A glutamine on a loop of the target, a penicillin-binding protein from Bacillaceae, was the centrepiece of this site. The starting antibody Fv hydrogen-bonded to it through the backbone of CDR-H3 and laid a light-chain tryptophan against it.

Target: MSRDHKCVCDQLERLQPGTQVDVFLNGNLLEDLIFTNFNLDTFCATFVEVGEETGGNIIVLDCRDIQALRIE

Starting Fv: VH: QVQLVQSGAEVKKPGSSVKVSCKASGGTFSDLTINWVRQAPGQGLEWMGGIIVRFGHTNYAQKFQGRVTITADKSTSTAYMELSSLRSEDTAVYYCARVLGESRFIGSGLDVWGQGTTVTVSS VL: QSVLTQPPSASGTPGQRVTISCSGSSSNIGDQGVNWYQQLPGTAPKLLIYDSNKRPSGVPDRFSGSKSGTSASLAISGLQSEDEADYYCAAWDASLKAGVFGGGIKLTVL

Predicted structure:
């Protein structure tokens, strides 16, 4: 209950699909992602990469593994 | 400058389906997020759902989940909204509209609107 | 019942300043930007204000928006007869995962 998820999970629960974000994870910055979906029951957050070479790739992350979320 | 032109008025019987088109011009279609908003006679605006064209990602209002399908055809620069199992309360003007400068749905506002498509459902 | 609440009507005379309100909740206005639309009879809505207080190109600066807590306001200064229209507030609702509109307010210019 009180330790089931991190504040990033709560932020994703409220975030509008289509929002552009950067995700910090494992000491790496994943830039220019489009948030599409979040399921609090599974902690799965889905993003699509924006960019000519990587555009359209789907990235699924556990919200509990995200170290920081930059919301543009 | 983006323009949105919608298909013509429709008269439908209860239980049937309607598919309204929304043709975009004057911009890059793949960059659009298209929303569908309806307005029953004498009533307010009601959000139905939308599509982020570049990725084909859709989001629907719960009220229409299961009855509405929003699609986009990049080859013709046309978005579609199909509403099934029509009832008399679905009589409305249906609008398509694009989001101002981003991929969120309502977020930064709907700055370009189609002219509207009147759908009348009567027996 | 609209998720966002607006009074059904308002009125003013040419040259006056009028303020149109919109009440929401923590899941929409309290957490999200607010957009305002003008709808003239028989026409599609027109965006007046986005992100609570910004104007798109071509909208006169006599239209202004603000937000406080879970409420938003649209102010129209120097009221003109062509401002007679329906006005809608709109926002994303994080709980409903949907766009939401106010019920609309009919502004009459006397």
């Amino acid at each position: 209950m009180s330790r089931d998820h991190k504040c990033v999970c709560d932020q994703l629960e409220r975030l509008q699909p289509g929002t552009q974000v950067d995700v910090f994870l494992n000491g790496n910055l994943l830039e220019d992602l489009i948030f599409t979906n979040f399921n609090l029951d599974t902690f799965c957050a889905t993003f699509v990469e924006v960019g000519e070479e990587t555009g359209g790739n789907i990235i699924v992350l556990d919200c509990r593994d995200i170290q920081a979320l930059r919301i543009e | 400058q983006v323009q949105l032109v919608q298909s013509g008025a429709e008269v439908k019987k209860p239980g049937s389906s309607v598919k309204v088109s929304c043709k975009a011009s004057g911009g890059t279609f793949s960059d659009l997020t298209i929303n569908w908003v309806r307005q029953a006679p004498g009533q307010g605006l009601e959000w139905m759902g939308g599509i982020i064209v570049r990725f084909g990602h859709t989001n629907y209002a719960q009220k229409f989940q299961g009855r509405v399908t929003i699609t986009a055809d990049k080859s013709t620069s046309t978005a579609y909204m199909e509403l099934s199992s029509l009832r008399s309360e679905d009589t409305a003007v249906y609008y398509c509209a694009r989001v101002l400068g981003e991929s969120r749905f309502i977020g930064s506002g709907l700055d370009v609107w189609g002219q509207g498509t009147t759908v009348t459902v009567s027996s | 019942q609209s998720v966002l609440t607006q009074p059904p009507s308002a009125s003013g005379t040419p040259g006056q300043r009028v303020t149109i309100s919109c009440s929401g909740s923590s899941s929409n206005i309290g957490d999200q930007g607010v957009n305002w639309y003008q709808q003239l009879p028989g026409t599609a809505p027109k965006l007046l204000i986005y992100d609570s207080n910004k104007r798109p190109s071509g909208v006169p600066d006599r239209f202004s928006g603000s937000k406080s807590g879970t409420s938003a306001s649209l102010a129209i200064s120097g009221l003109q007869s062509e401002d007679e229209a329906d006005y809608y507030c709109a926002a994303w609702d994080a709980s409903l995962k949907a766009g939401v509109f106010g019920g609309g307010i009919k502004l009459t210019v006397l």

All structures and effects here came from a model's prediction of the interface, not from measurement. Binder residues carry H: or L: for the heavy or light chain, while target residues, such as that glutamine, Q16, have no prefix. Numbering is sequential along each chain.

## Step 1: H:R104M

H:R104, in CDR-H3, lay against Q16, G18 and T19. With methionine in its place, the complex was predicted to be far less stable than the start. No reliable pose emerged, so one can only infer that a long side chain was not enough without arginine's charged tip.

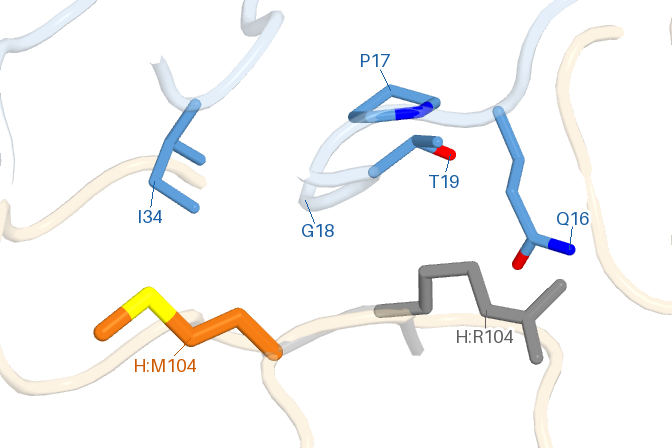
H:R104M near Q16, G18 and T19, with the old side chain gray, the new one orange and target residues blue. These views use one predicted model apiece and draw its polar contacts as dashes; a bond that most other predictions lack is treated as absent in the text.

## Step 2: H:R104Y

Tyrosine replaced the same arginine beside Q16, G18 and T19. Predicted binding was worse than that of the start. The model could not place this variant with confidence, but a ring with a hydroxyl was apparently a poor substitute for a guanidinium.

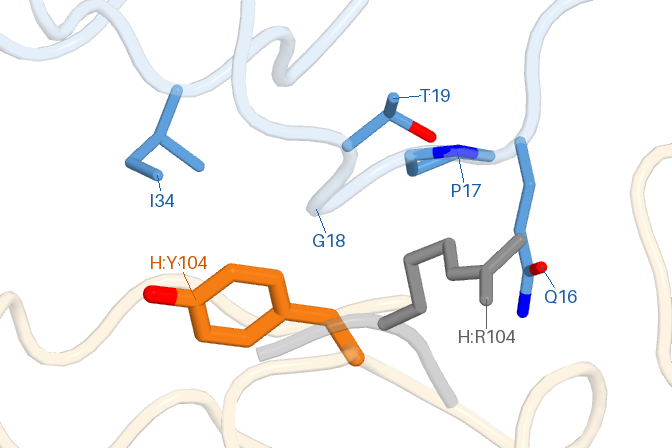
H:R104Y beside target residues Q16 to T19 and I34.

## Step 3: H:R104F

Phenylalanine put a purely nonpolar ring where H:R104 met that stretch. Judged against the start, its computed hold was looser. The pose was again uncertain, though the result suggested that hydrophobic bulk did not suit this position.

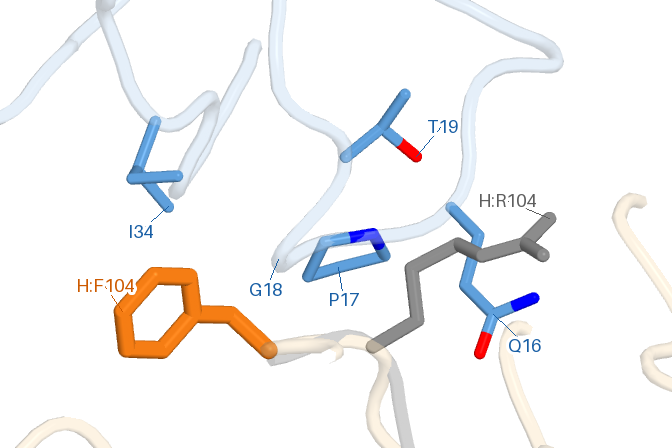
H:R104F laid onto the earlier design's pose, near Q16 to T19 and I34.

## Step 4: H:F55M

In CDR-H2, H:F55 rested on I34, V48 and G56. With methionine there, the complex was expected to be less stable, and the start remained the best design so far. There was no dependable pose to inspect; a flexible side chain may have been costly to order on this patch.

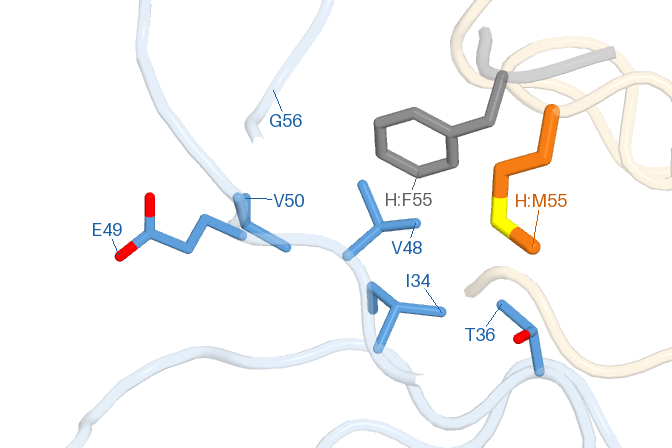
H:F55M with target residues I34, V48 and G56.

## Step 5: H:F55V

Valine replaced the same phenylalanine over I34, V48 and G56. Modelled binding was better than that of the start, and the mutation was carried forward.

H:V55 kept I34 and V48 but no longer reached G56, and elsewhere L:K97 lost its salt bridge to E13. Those losses do not explain a gain. Since methionine had fared worse, the likely advantage was a compact, fairly rigid shape that suited the aliphatic patch.

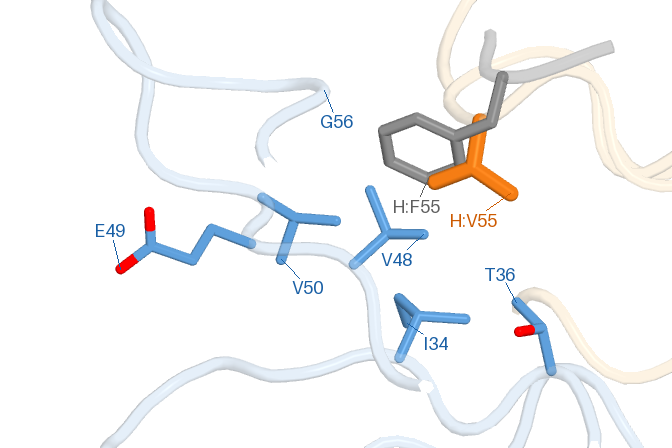
H:F55V with target residues I34, V48 and G56.

## Step 6: L:D31T

L:D31, in CDR-L1, leaned on R14 and formed a salt bridge with it. The threonine variant's predicted hold was neither firmer nor looser than that of the best design so far, and aspartate stayed. Threonine still touched R14 without the charge pairing, which probably added little, as is common where water competes for charged groups.

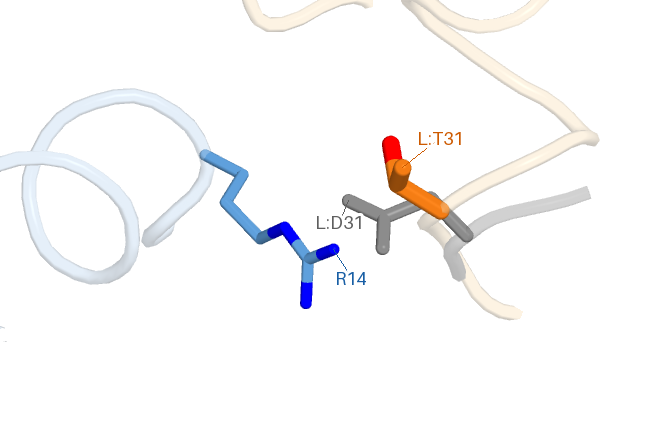
L:D31T next to the target's R14.

## Step 7: H:R104Y

With H:V55 in place, tyrosine was again substituted for the arginine lying on Q16, G18 and T19. The complex was predicted to be far less stable than with the best design so far.

H:Y104 sat on G18 and I34, H:F105 moved from P17 to G18 and T19, and H:N59 met P17. The hydrogen bonds from H:S103 to the G18 backbone and from the H:G107 backbone to Q16 disappeared. The ring seems to have shifted CDR-H3 at a cost the new packing could not repay.

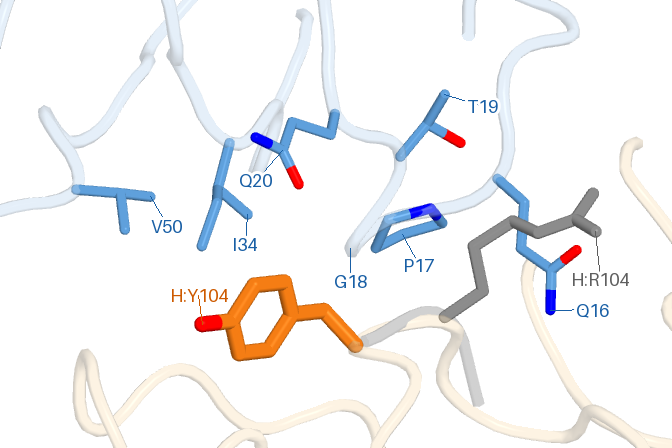
H:R104Y among target residues Q16 to Q20, I34 and V50.

## Step 8: H:G109P

Proline replaced H:G109, a CDR-H3 residue with no consistent target contact. Computed binding was far worse than that of the best design so far, and no trustworthy pose resulted. Glycine permits backbone angles that proline cannot adopt, so the mutation plausibly distorted the loop.

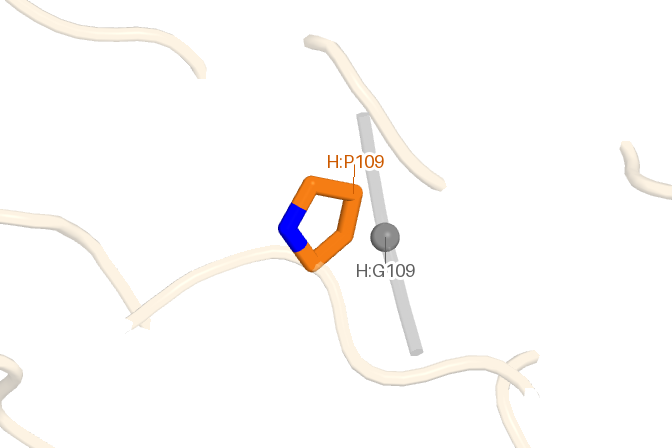
H:G109P, with no target residue near enough to be drawn.

## Step 9: H:N59V

H:N59, in CDR-H2, only grazed P17. With valine there, the modelled hold was about as firm as before, and the mutation was not kept. Valine made fuller contact with P17, but perhaps too peripherally to matter.

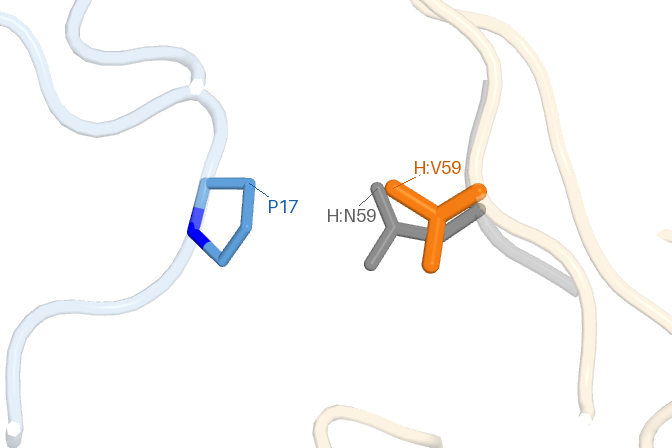
H:N59V beside the target's P17.

## Step 10: H:R54I

H:R54, also in CDR-H2, lay against V50. Given isoleucine instead, the complex was expected to be about as stable as before, so arginine stayed. Isoleucine preserved the V50 contact, suggesting that arginine's charge was dispensable here.

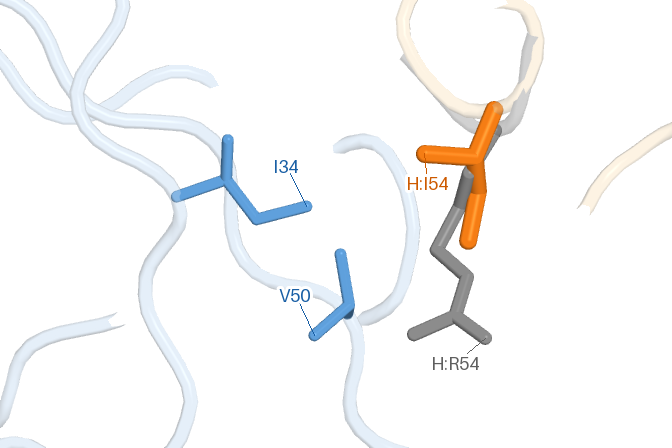
H:R54I near target residues I34 and V50.

## Step 11: H:H57L

Leucine replaced H:H57, which sat against T36 from CDR-H2 and hydrogen-bonded to its backbone. Predicted binding fell below that of the best design so far. Leucine still touched T36 but could not make the hydrogen bond, and H:F105 lost contact with P17. Either loss could have contributed.

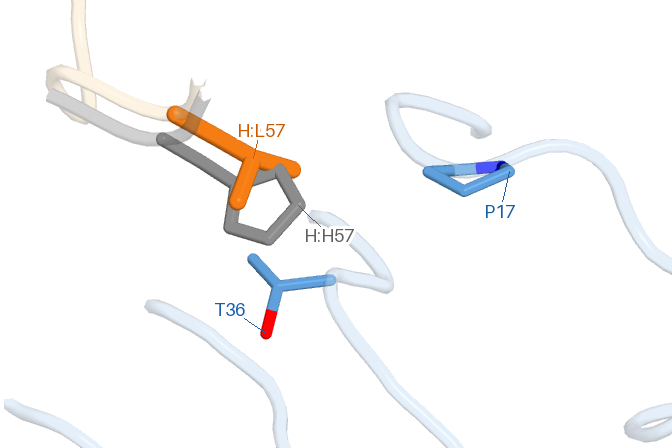
H:H57L with target residues T36 and P17.

## Step 12: H:H57I

Isoleucine was tried for the same histidine on T36. Against the best design so far, its computed grip was looser. The T36 contact again survived without the hydrogen bond, this time with no losses elsewhere, which pointed to that bond as the likely cost in both variants.

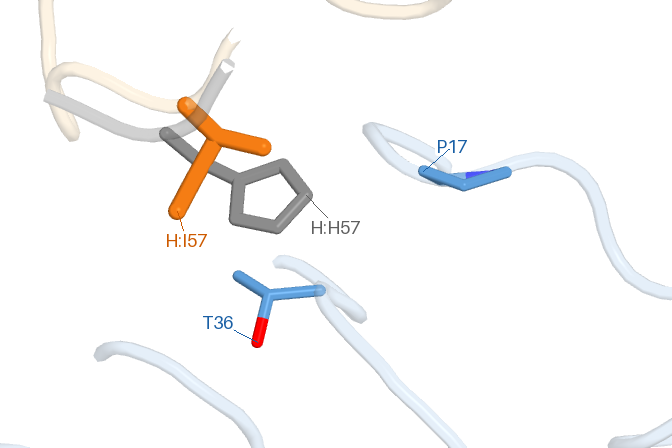
H:H57I with target residues T36 and P17.

## Step 13: L:D31P

Proline took the place of L:D31, the salt-bridge partner of R14. The complex was predicted to be about as stable as before, and aspartate was retained. Proline merely brushed R14, so, like threonine, it implied that little depended on this side chain.

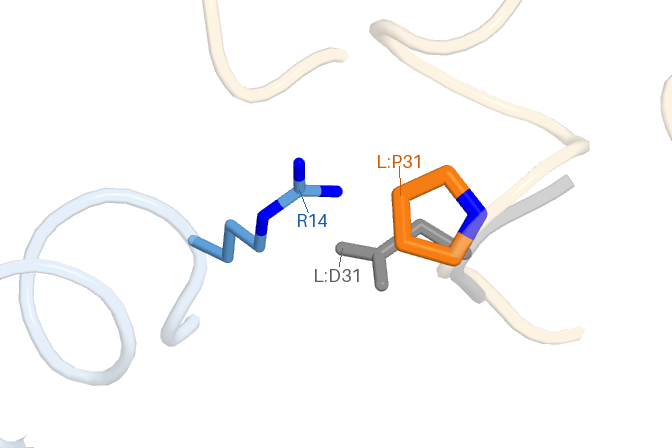
L:D31P next to the target's R14.

## Step 14: L:Q32W

The neighbouring L:Q32 hydrogen-bonded to the R14 backbone. After its mutation to tryptophan, modelled binding was worse than that of the best design so far. Tryptophan kept that bond and pressed against R14 and L15, while L:D31 lost its packing against R14. The indole may have crowded its neighbours, though the contacts gave no clear explanation.

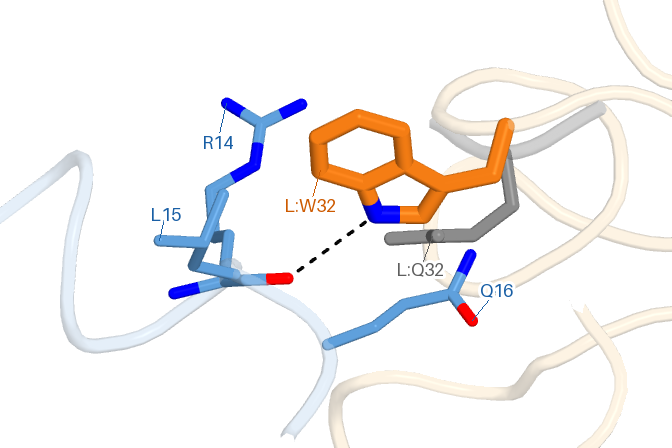
L:Q32W beside target residues R14, L15 and Q16.

## Step 15: L:A94Y

L:A94, in CDR-L3, touched R14 on a target helix. With tyrosine there, the predicted hold was firmer than that of the best design so far, and the mutation joined H:F55V. The partner was still R14. A broad ring can cover more of an arginine than a methyl can and interact with its positive charge, which may account for the gain.

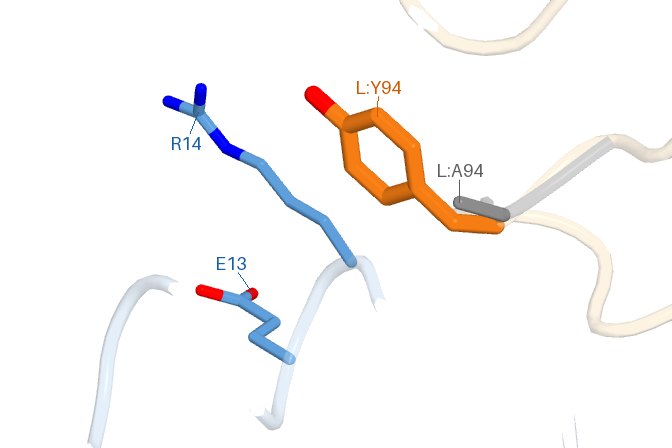
L:A94Y near target residues E13 and R14.

## Step 16: H:R54Q

Glutamine replaced H:R54 at its contact with V50. The complex was expected to be about equally stable, so arginine remained. Glutamine met V50 just as isoleucine had, suggesting that a stretch of side-chain carbon was sufficient.

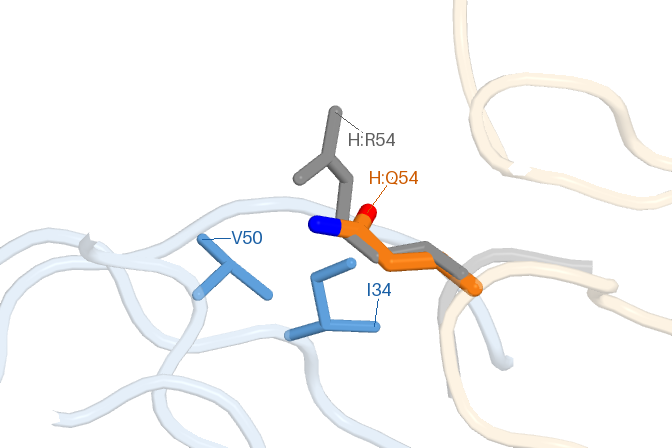
H:R54Q near target residues I34 and V50.

## Step 17: H:F105A

H:F105, which rested on P17 from CDR-H3, was trimmed to alanine. Computed binding was better than that of the best design so far, and the mutation was kept.

H:A105 touched Q16, and H:I106 gained a backbone-to-backbone hydrogen bond with P17. H:R104 left Q16 and T19 to lie on I34 and hydrogen-bond to Q20, while H:S103 lost its bond to the G18 backbone. Removing the ring probably let the loop settle into a better fit.

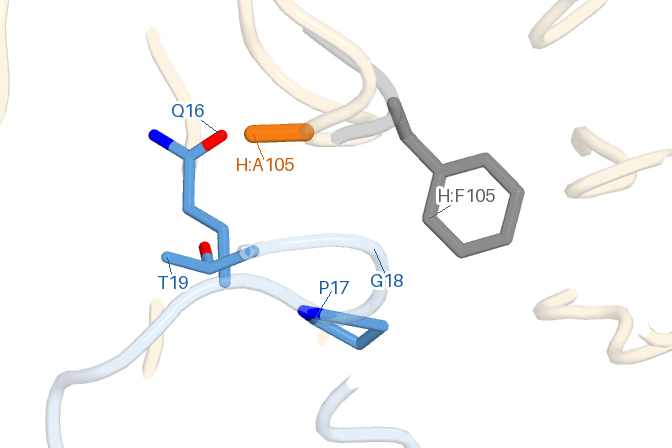
H:F105A near Q16 to T19, with the old binder laid onto the new pose.

## Step 18: H:N59V

Valine was tried again at H:N59, which still only skimmed P17. Judged against the best design so far, the predicted hold was neither firmer nor looser, and asparagine stayed. Valine settled against P17, while L:K97 lost a hydrogen bond to N37. As before, the extra packing brought no evident benefit.

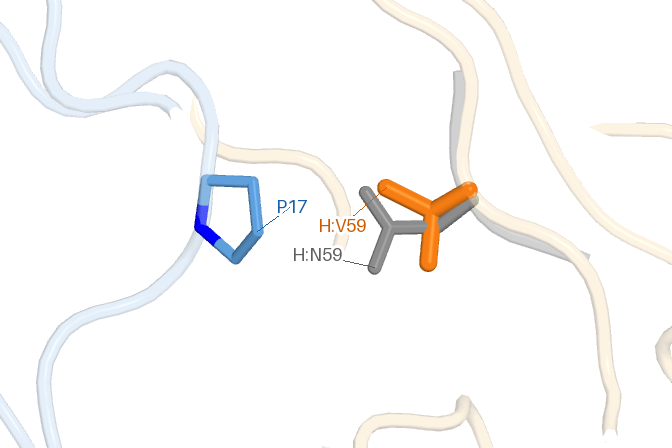
H:N59V beside the target's P17.

## The best design and what the target wants

The best design overall carried H:F55V, L:A94Y and H:F105A. It was predicted to bind far better than the start, with a confidently modelled interface.

Final Fv: VH: QVQLVQSGAEVKKPGSSVKVSCKASGGTFSDLTINWVRQAPGQGLEWMGGIIVRVGHTNYAQKFQGRVTITADKSTSTAYMELSSLRSEDTAVYYCARVLGESRAIGSGLDVWGQGTTVTVSS VL: QSVLTQPPSASGTPGQRVTISCSGSSSNIGDQGVNWYQQLPGTAPKLLIYDSNKRPSGVPDRFSGSKSGTSASLAISGLQSEDEADYYCAAWDYSLKAGVFGGGIKLTVL

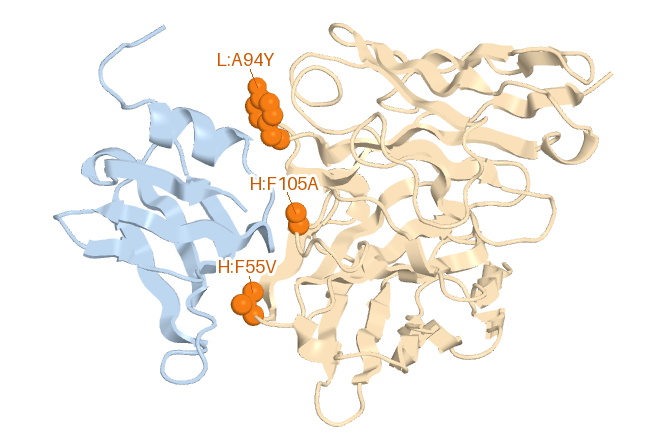
The whole final complex, with the target pale blue, the binder pale orange and the side chains changed from the start as orange spheres.

The predictions favor a CDR-H3 whose backbone can reach the target loop, with H:I106 hydrogen-bonding to P17 and H:G107 to Q16. That arrangement went with a small residue at H:105, glycine at H:109, and arginine at H:104 reaching Q20 and I34. H:I52 and L:W92 also bordered the target loop, though neither was varied.

On the target's strands, they favor a compact, branched hydrophobe at H:55 against I34 and V48, and a hydrogen-bonding side chain, here histidine, at H:57 for the T36 backbone. At the helix, they favor tyrosine at L:94 over E13 and R14, and glutamine at L:32 bonding to Q16 and the R14 backbone. L:K97, also never varied, added hydrogen bonds to N37 and the F38 backbone.

H:54, H:59 and L:31 tolerated the replacements tried without a predicted gain. The changes to avoid, by these predictions, are methionine or an aromatic ring at H:104, proline at H:109, methionine at H:55, an aliphatic residue at H:57 and tryptophan at L:32.